The starting design was a 73-residue minibinder that lay with its first strand paired against a strand of the target, 3-oxoacyl-ACP reductase.

Target sequence: MAVMAITGGTAGVGKATALRFAQAGYDVGIIARDGRSLEATKQELLRCGVRVHTVQADVANADAILTAAGEIENRLGAIEVWVNNAMCAVLAPFRAMTTTNLDG

Starting binder sequence: SESKSLSIDFDENKGTVTVKVGDEVRTYEFEYSEDFFEEPEEDTTVAEYDINGVILEIYLDKNDNVVAIRFRN

Co-folded model of the target and the binder:
């Protein structure tokens, strides 16, 4: 089963992205601060016929996101696609790192 | 064994989206819009990324600014 995880996926571009991955058959993990928005988004994603795990966390805190990612992996399996919002901490090296061609 | 991972980083404050697929990293400029998931009209270039059977399409204007993002399989 393919798994995607997203921070801030309860509104806007993040929610639209999560919905498209669920429509493609991905199980979805969502990490966000607002429990009400998480619950609503979960229901929309479940209607796509996939598994959904939500984690309420302070997404500006990298340690909280790392912990939430572990919960998602325990419940759904290895995260293959990671999507970040601008207001969230970035876990760029979440999977094994290789040399990247960064324009710097 | 590295081409399976994807990271998409939306940074509204910088006006960028960064796509990392395996070893490849590309950063595009964009103006944040709720219409990113609409199919764009003419005069765009498409960068495609295969994400384990889901195709990410990034539509670019002639200045290499992102004007739309689509996912298909």
């Amino acid at each position: 089963m393919a798994v995607m995880a997203i921070t801030g996926g309860t509104a806007g571009v993040g929610k639209a992205t999560a919905l498209r991955f669920a429509q493609a058959g991905y199980d979805v993990g969502i990490i966000a601060r607002d429990g009400r928005s998480l619950e609503a988004t979960k229901q929309e994603l479940l209607r796509c016929g996939v598994r959904v795990h939500t984690v309420q966390a302070d997404v500006a805190n990298a340690d909280a996101i790392l912990t939430a990612a572990g919960e998602i992996e325990n419940r759904l399996g290895a995260i293959e696609v990671w999507v970040n919002n601008a207001m969230c901490a970035v876990l760029a090296p979440f999977r094994a790192m290789t040399t990247t061609n960064l324009d710097g | 064994s590295e081409s399976k991972s994807l990271s998409i980083d939306f940074d509204e404050n910088k006006g960028t989206v960064t796509v990392k697929v395996g070893d490849e990293v590309r950063t595009y400029e964009f103006e944040y819009s709720e219409d990113f998931f609409e199919e764009p009209e003419e005069d765009t270039t498409v960068a495609e990324y295969d994400i384990n059977g889901v195709i990410l399409e990034i539509y670019l204007d002639k200045n290499d600014n992102v004007v739309a993002i689509r996912f298909r399989n």

Binder Leu6, Ile8 and Phe10 formed backbone hydrogen bonds with target Glu80, Trp82 and Asn84, while their side chains covered target Val81, Val83 and Val13. Binder Tyr32, Phe37 and Phe71 rested along the neighbouring target helix, between Val13 and Phe21, and binder Val54 met target Tyr26.

All structures and binding effects described here were predicted, not measured. Each variant was compared with the parent, the best design up to that point. Residues belong to the binder unless marked as the target's.

When placed in the parent, p.Ser5Glu + p.Leu6Tyr + p.Phe10Tyr + p.Asn73Val shifted predicted binding unfavorably. No reliable binding mode emerged. Ser5 and Asn73 had only grazed the target from loops, whereas Leu6 and Phe10 anchored the strand pairing. A tyrosine ring may have crowded the space Leu6 filled beside target Val81, but no mutation was isolated.

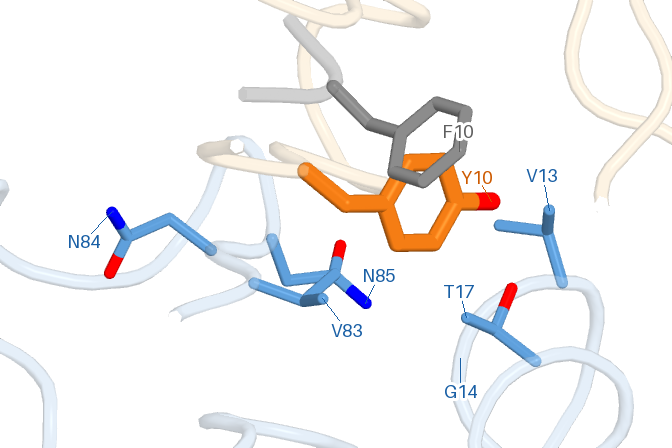
p.Phe10Tyr overlaid on the parent's pose near target Val13, Thr17 and Val83, with the old side chain gray, the new one orange and target residues blue. In every panel, a dashed line is a polar contact in that particular model; only those that persist from model to model count as bonds in the text.

For the p.Asn13Asp variant, predicted affinity stayed about level. This loop residue brushed target Met87 both before and after, so the added charge probably had little to act on.

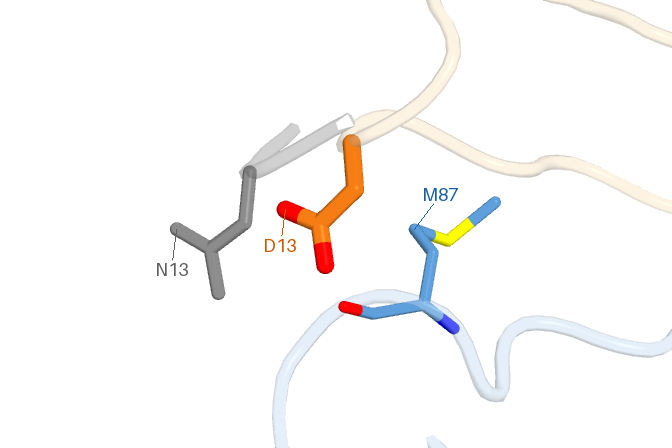
p.Asn13Asp beside target Met87.

The p.Asn52Asp mutation rendered the binder neither more nor less potent in the prediction. Asn52, in a loop, had lightly touched target Tyr26 and Glu80. Aspartate put a like charge near Glu80, but any repulsion was apparently minor. Neither aspartate variant replaced the parent.

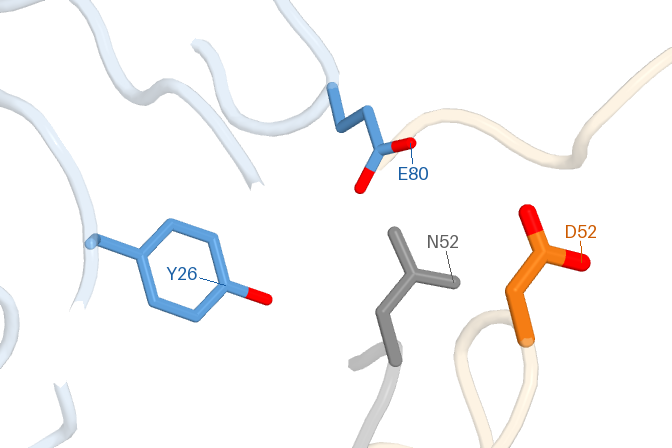
p.Asn52Asp with target Tyr26 and Glu80.

Put simply, p.Lys4Arg + p.Phe10Asn was predicted to make the binder stick less tightly. The complex could not be modelled with confidence. Arginine preserved the charge of a loop residue that just reached target Glu80. The likelier cause was the small, polar asparagine, poorly suited to replace a ring lying on target Val13 and Val83.

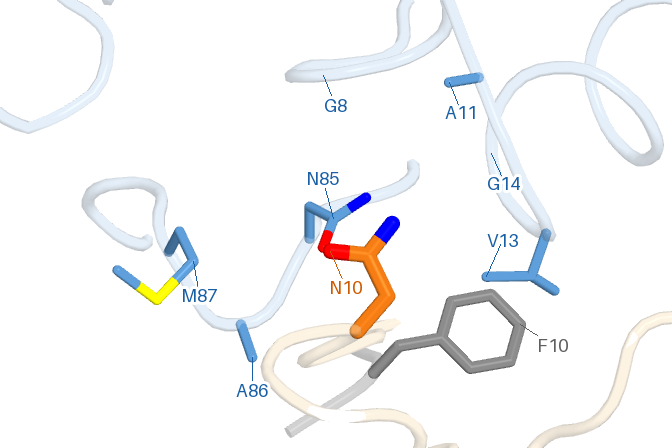
p.Phe10Asn overlaid on the parent's pose near target Val13, Asn85 and Ala86.

The model suggested that p.Asp9Thr + p.Phe10Met + p.Asp23Glu + p.Tyr32Arg left affinity about where it was. The binder shifted, and position 9 moved from target Asn84 to Ala89. Met10 kept a nonpolar contact with target Val13 but lost Val83 and the backbone bond to Asn84. Arg32 gave up the tyrosine's packing and hydrogen bond at target Val13, Val54 left target Tyr26, and position 23 stayed clear of the interface. These losses did not explain the level outcome. The parent was retained.

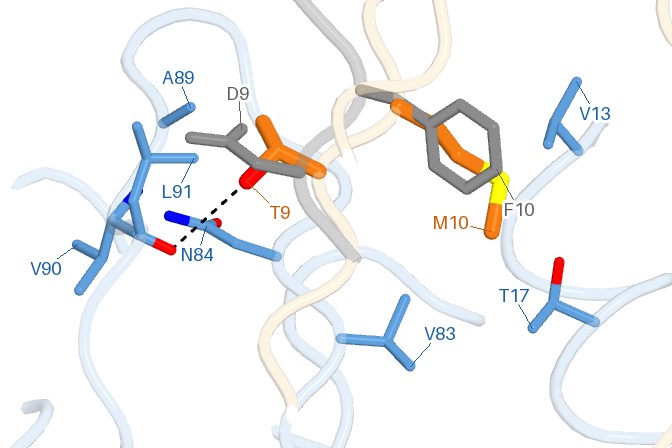
p.Phe10Met and p.Asp9Thr with target Val13, Val83, Asn84 and Ala89.

Introducing p.Glu2Arg + p.Ser5Ile + p.Leu6Val + p.Asp11Glu left predicted binding essentially unchanged. Val6 preserved the backbone bonds to target Glu80 and Trp82 and the packing on Val81, suggesting that a smaller aliphatic residue could serve here. Ile5 still skimmed target Glu80, and positions 2 and 11 made no lasting contact. The pose moved, separating Phe37 from target Ala16, and the variant was not adopted.

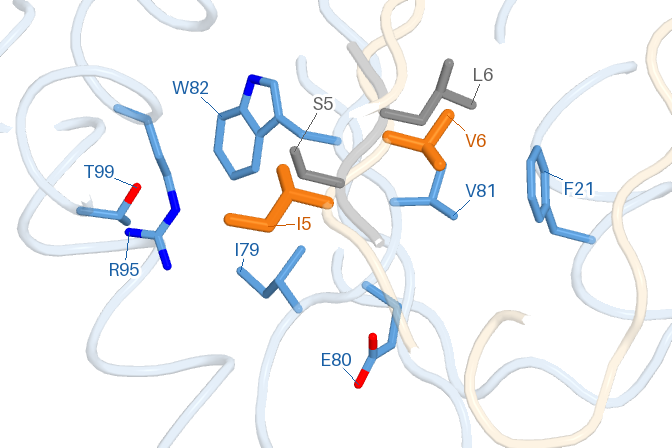
p.Leu6Val and p.Ser5Ile with target Glu80, Val81 and Trp82.

For the p.Leu6Phe + p.Ser7Gln + p.Phe10Pro + p.Phe71Asp variant, predicted affinity fell. No dependable pose was found. Ser7 had been marginal, but the other three changes were all plausible causes. Phe6 added bulk beside target Val81, and Pro10 lacked the backbone NH used in strand pairing. Asp71, in the sixth strand, placed a charge where a ring had covered target Thr17, Arg20 and Phe21.

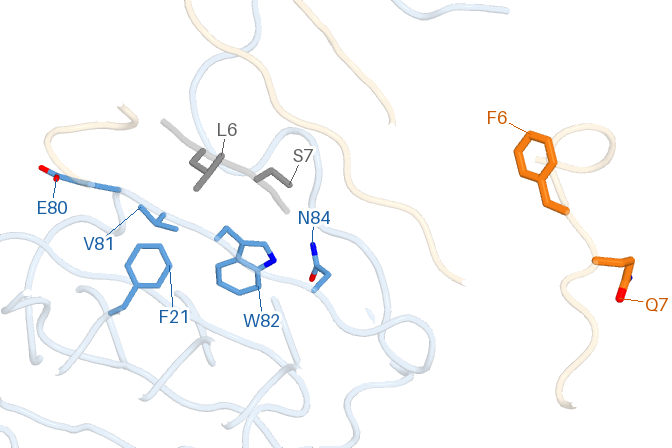
p.Leu6Phe and p.Ser7Gln overlaid on the parent's pose near target Val81, Trp82 and Asn84.

Together, p.Ser7Lys + p.Phe10Tyr + p.Ile58Leu + p.Asn73Gln rendered the binder more potent in the prediction. Tyr10 kept the phenylalanine's contacts, added packing on target Thr17 and Asn85, and hydrogen-bonded to Thr17. A ring with a polar tip suited this patch of valines and threonine. Lys7 lay against target Trp82 and Pro93, where serine had offered little surface. Leu58 stayed off the target, and Gln73 only grazed target Ala24. Credit could not be divided, although the result showed that Tyr10 need not have caused the first variant's decline. This became the parent.

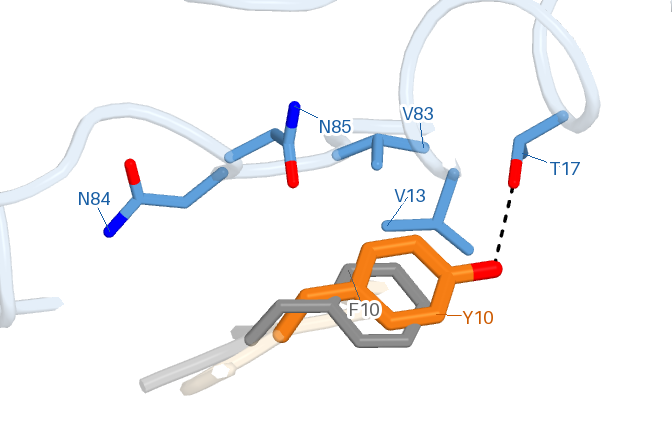
p.Phe10Tyr with target Val13, Thr17, Val83 and Asn85.

The p.Val54Leu mutation was predicted to make the binder stick more tightly. In the parent, this fifth-strand valine scarcely reached target Tyr26. Leucine packed against both Tyr26 and Phe21 of the target, so its extra length probably filled a gap beside the two rings. It was carried forward.

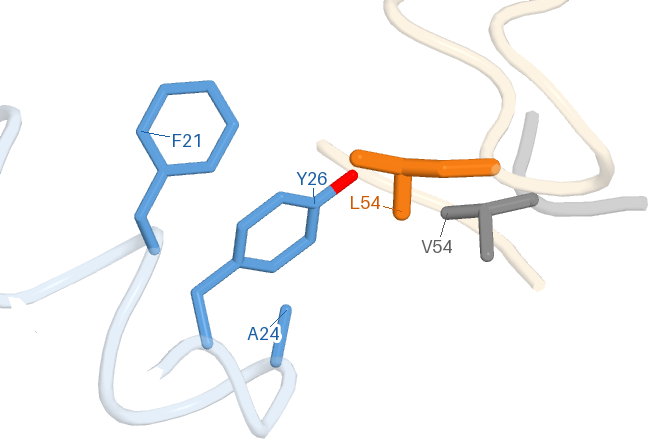
p.Val54Leu with target Phe21, Ala24 and Tyr26.

The model suggested that p.Leu6Tyr + p.Asp9Gln left affinity far lower than before. The binder had no well-defined placement. Leu6 had fitted against target Phe21 and Val81, and Asp9 had hydrogen-bonded to target Asn84. Either change could have mattered, but the repeated decline with an aromatic residue at position 6 pointed to limited room there.

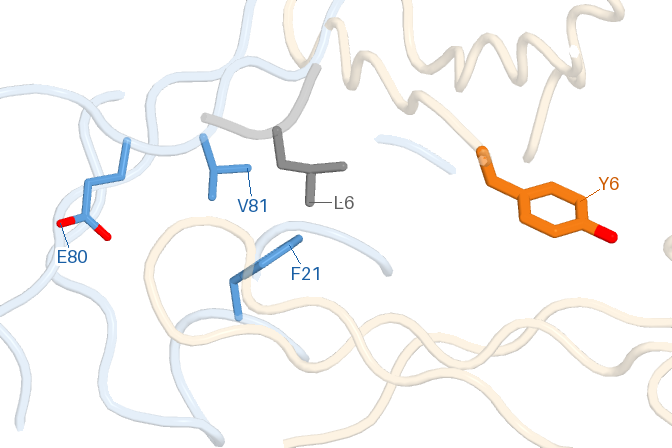
p.Leu6Tyr overlaid on the parent's pose near target Phe21, Glu80 and Val81.

When placed in the parent, p.Leu56Ile caused a large unfavorable shift in predicted binding. No credible pose remained, although Leu56, in the fifth strand, had made no lasting target contact. The contacts did not explain this; branching closer to the backbone may have fitted poorly among this parent's surrounding side chains.

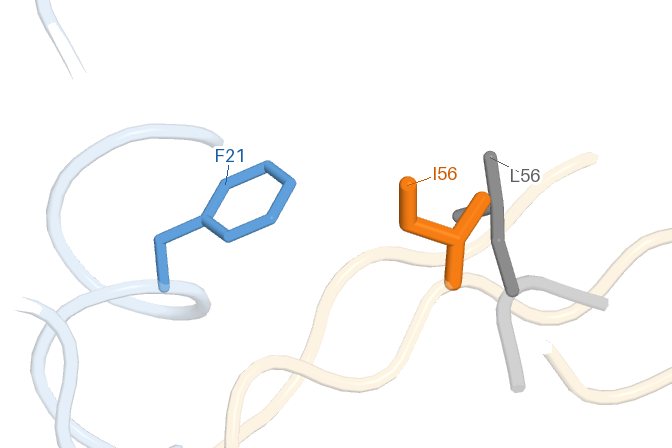
p.Leu56Ile overlaid on the parent's pose near target Phe21.

For the p.Ile8Ala + p.Phe71Tyr variant, predicted affinity fell sharply. The model could not settle on a complex. Ile8 had packed on target Phe21 and Val83 from the middle of the paired strand, where alanine would probably leave a cavity. Tyr71 added a hydroxyl to the ring lying on target Arg20 and Phe21, which may also have contributed.

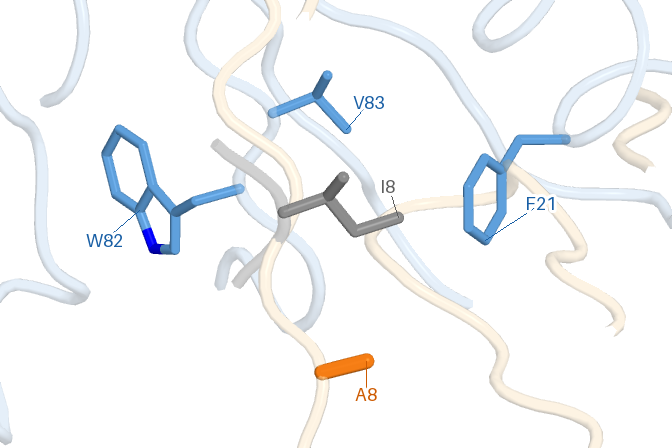
p.Ile8Ala overlaid on the parent's pose near target Phe21, Trp82 and Val83.

The combination p.Leu6Ile + p.Tyr10Phe + p.Thr18Ile + p.Phe37Asp rendered the binder much less potent in the prediction. Its placement became uncertain. Phe37 had stretched from its loop across target Val13, Ala16, Thr17 and Arg20, a largely nonpolar surface that aspartate could hardly cover. Phe10 also lacked the hydroxyl that bonded to target Thr17. Ile6 altered the shape presented to target Phe21 and Val81, while position 18 had been outside the interface.

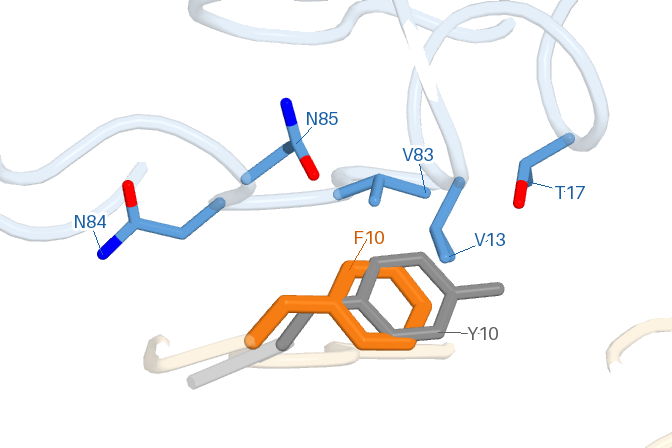
p.Tyr10Phe with target Val13, Thr17 and Val83.

In short, p.Asp9Asn + p.Phe37Lys + p.Leu54Ile + p.Gln73Met was predicted to make the binder stick far less tightly. No trustworthy pose resulted. Lys37 replaced the ring on the target helix with a positive charge near target Arg20, and Ile54 may have lacked leucine's reach toward target Phe21 and Tyr26. The changes at Asp9, bonded to target Asn84, and Gln73, at the rim by target Ala24, could not be assessed separately.

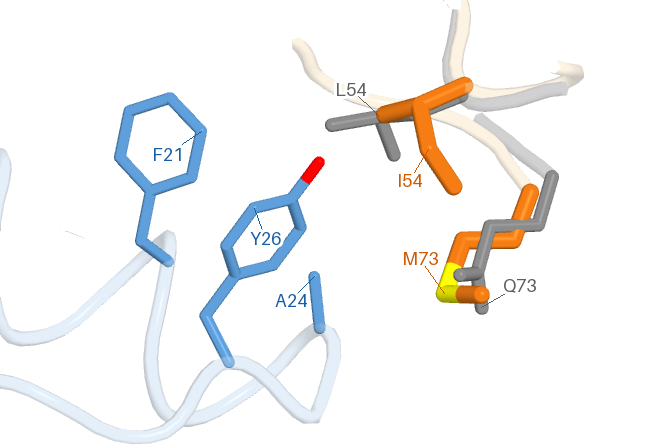
p.Leu54Ile and p.Gln73Met overlaid on the parent's pose near target Phe21, Ala24 and Tyr26.

The model suggested that p.Val17Ile + p.Leu56Ile left affinity higher than before. Ile56 now packed on target Phe21, and Gln73 settled against target Ala24, although Tyr32 lost target Ala16. Position 17, in the second strand, contacted the target neither before nor after. Because p.Leu56Ile alone had fared badly in the same parent, the extra bulk of Ile17 presumably helped accommodate it within the binder. Both were carried forward.

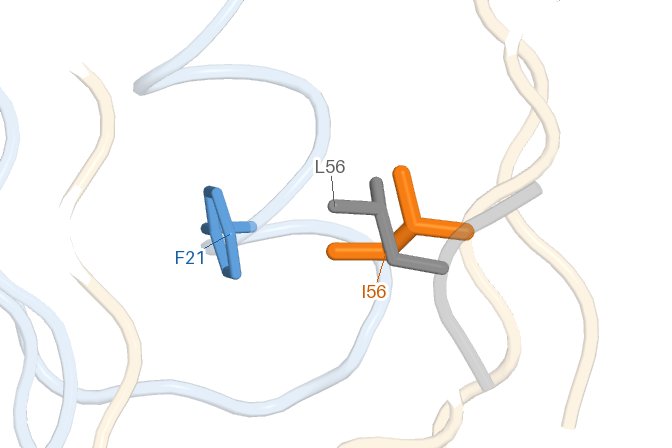
p.Leu56Ile beside target Phe21.

Adding p.Asn13Asp + p.Glu29Pro + p.Ser33Asp + p.Ala68Ser shifted predicted binding favorably. Positions 13 and 33 lay in loops, and 29 and 68 in the third and sixth strands. None held a target contact before or after, so the interface offered no explanation. Since p.Asn13Asp had been neutral earlier, the other changes may have steadied the binder's fold. The variant became the parent.

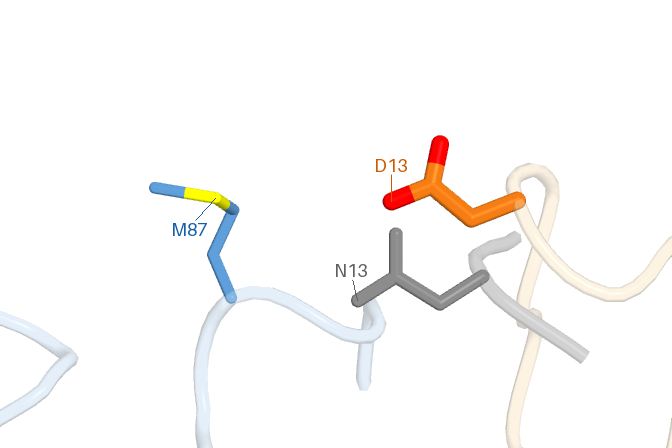
p.Asn13Asp near target Met87.

For the p.Val21Leu variant, predicted affinity rose. Neither side chain at this second-strand position engaged the target, but Ile8 exchanged its packing on target Val83 for target Phe21. The larger leucine may have acted indirectly by adjusting how the first strand sat. It was kept.

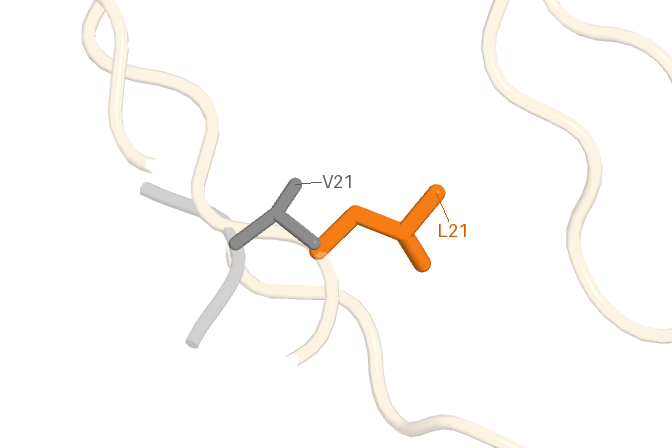
p.Val21Leu, with no target residue close enough to be drawn.

The set p.Leu6Phe + p.Tyr10His + p.Phe36Gln + p.Phe37Pro rendered the binder far less potent in the prediction. No convincing complex was obtained. Tyr10, Phe36 and Phe37 had all packed on target Val13, and their smaller or more polar replacements probably left it poorly covered. Proline could also have disturbed the loop's backbone bond to target Arg20, and Phe6 again put a ring beside target Val81.

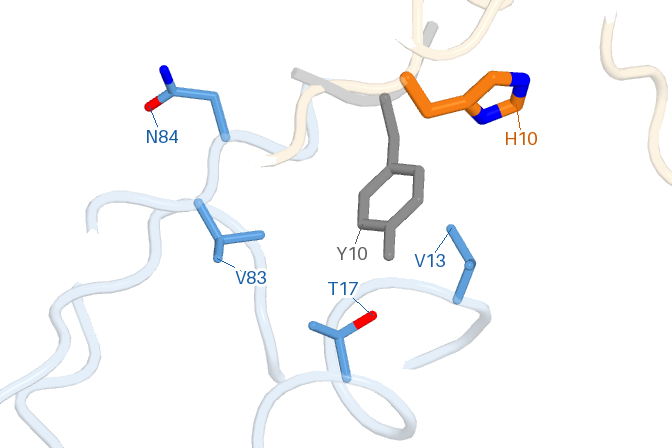
p.Tyr10His overlaid on the parent's pose near target Val13, Thr17 and Val83.

The best design overall was the p.Val21Leu variant with its inherited mutations. It was predicted to bind far better than the starting design, through a confidently modelled interface.

Final binder sequence: SESKSLKIDYDEDKGTITVKLGDEVRTYPFEYDEDFFEEPEEDTTVAEYDINGLIIELYLDKNDNVVSIRFRQ

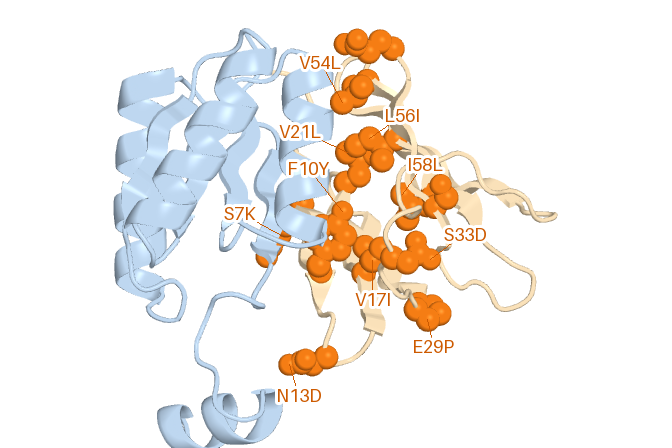
The final complex, with the target pale blue, the binder pale orange and side chains that differ from the start as orange spheres.

The predictions favored a binder strand paired with target Glu80, Trp82 and Asn84, carrying aliphatic Leu6 and Ile8 and a Tyr10 able both to cover target Val13 and Val83 and to bond with target Thr17. Lys7 lay on target Trp82, and Asp9 bonded to target Asn84. Along the target helix, the preferred design placed aromatic Tyr32, Phe36 and Phe37 around target Val13, and enclosed target Phe21 with Ile8, Leu54, Ile56 and Phe71. Leucine at 54 was the clearest direct gain, and Ile56 helped only when accompanied by Ile17. Polar Asn52 and Gln73 suited the rim, bonding to target Glu80 and the backbone of target Ala24.

The predictions disfavored variants with an aromatic residue at 6, alanine at 8, asparagine, histidine or proline at 10, a charge or proline at 37, or aspartate or tyrosine at 71. Each of these came with other mutations, so they marked changes to approach cautiously rather than isolated causes.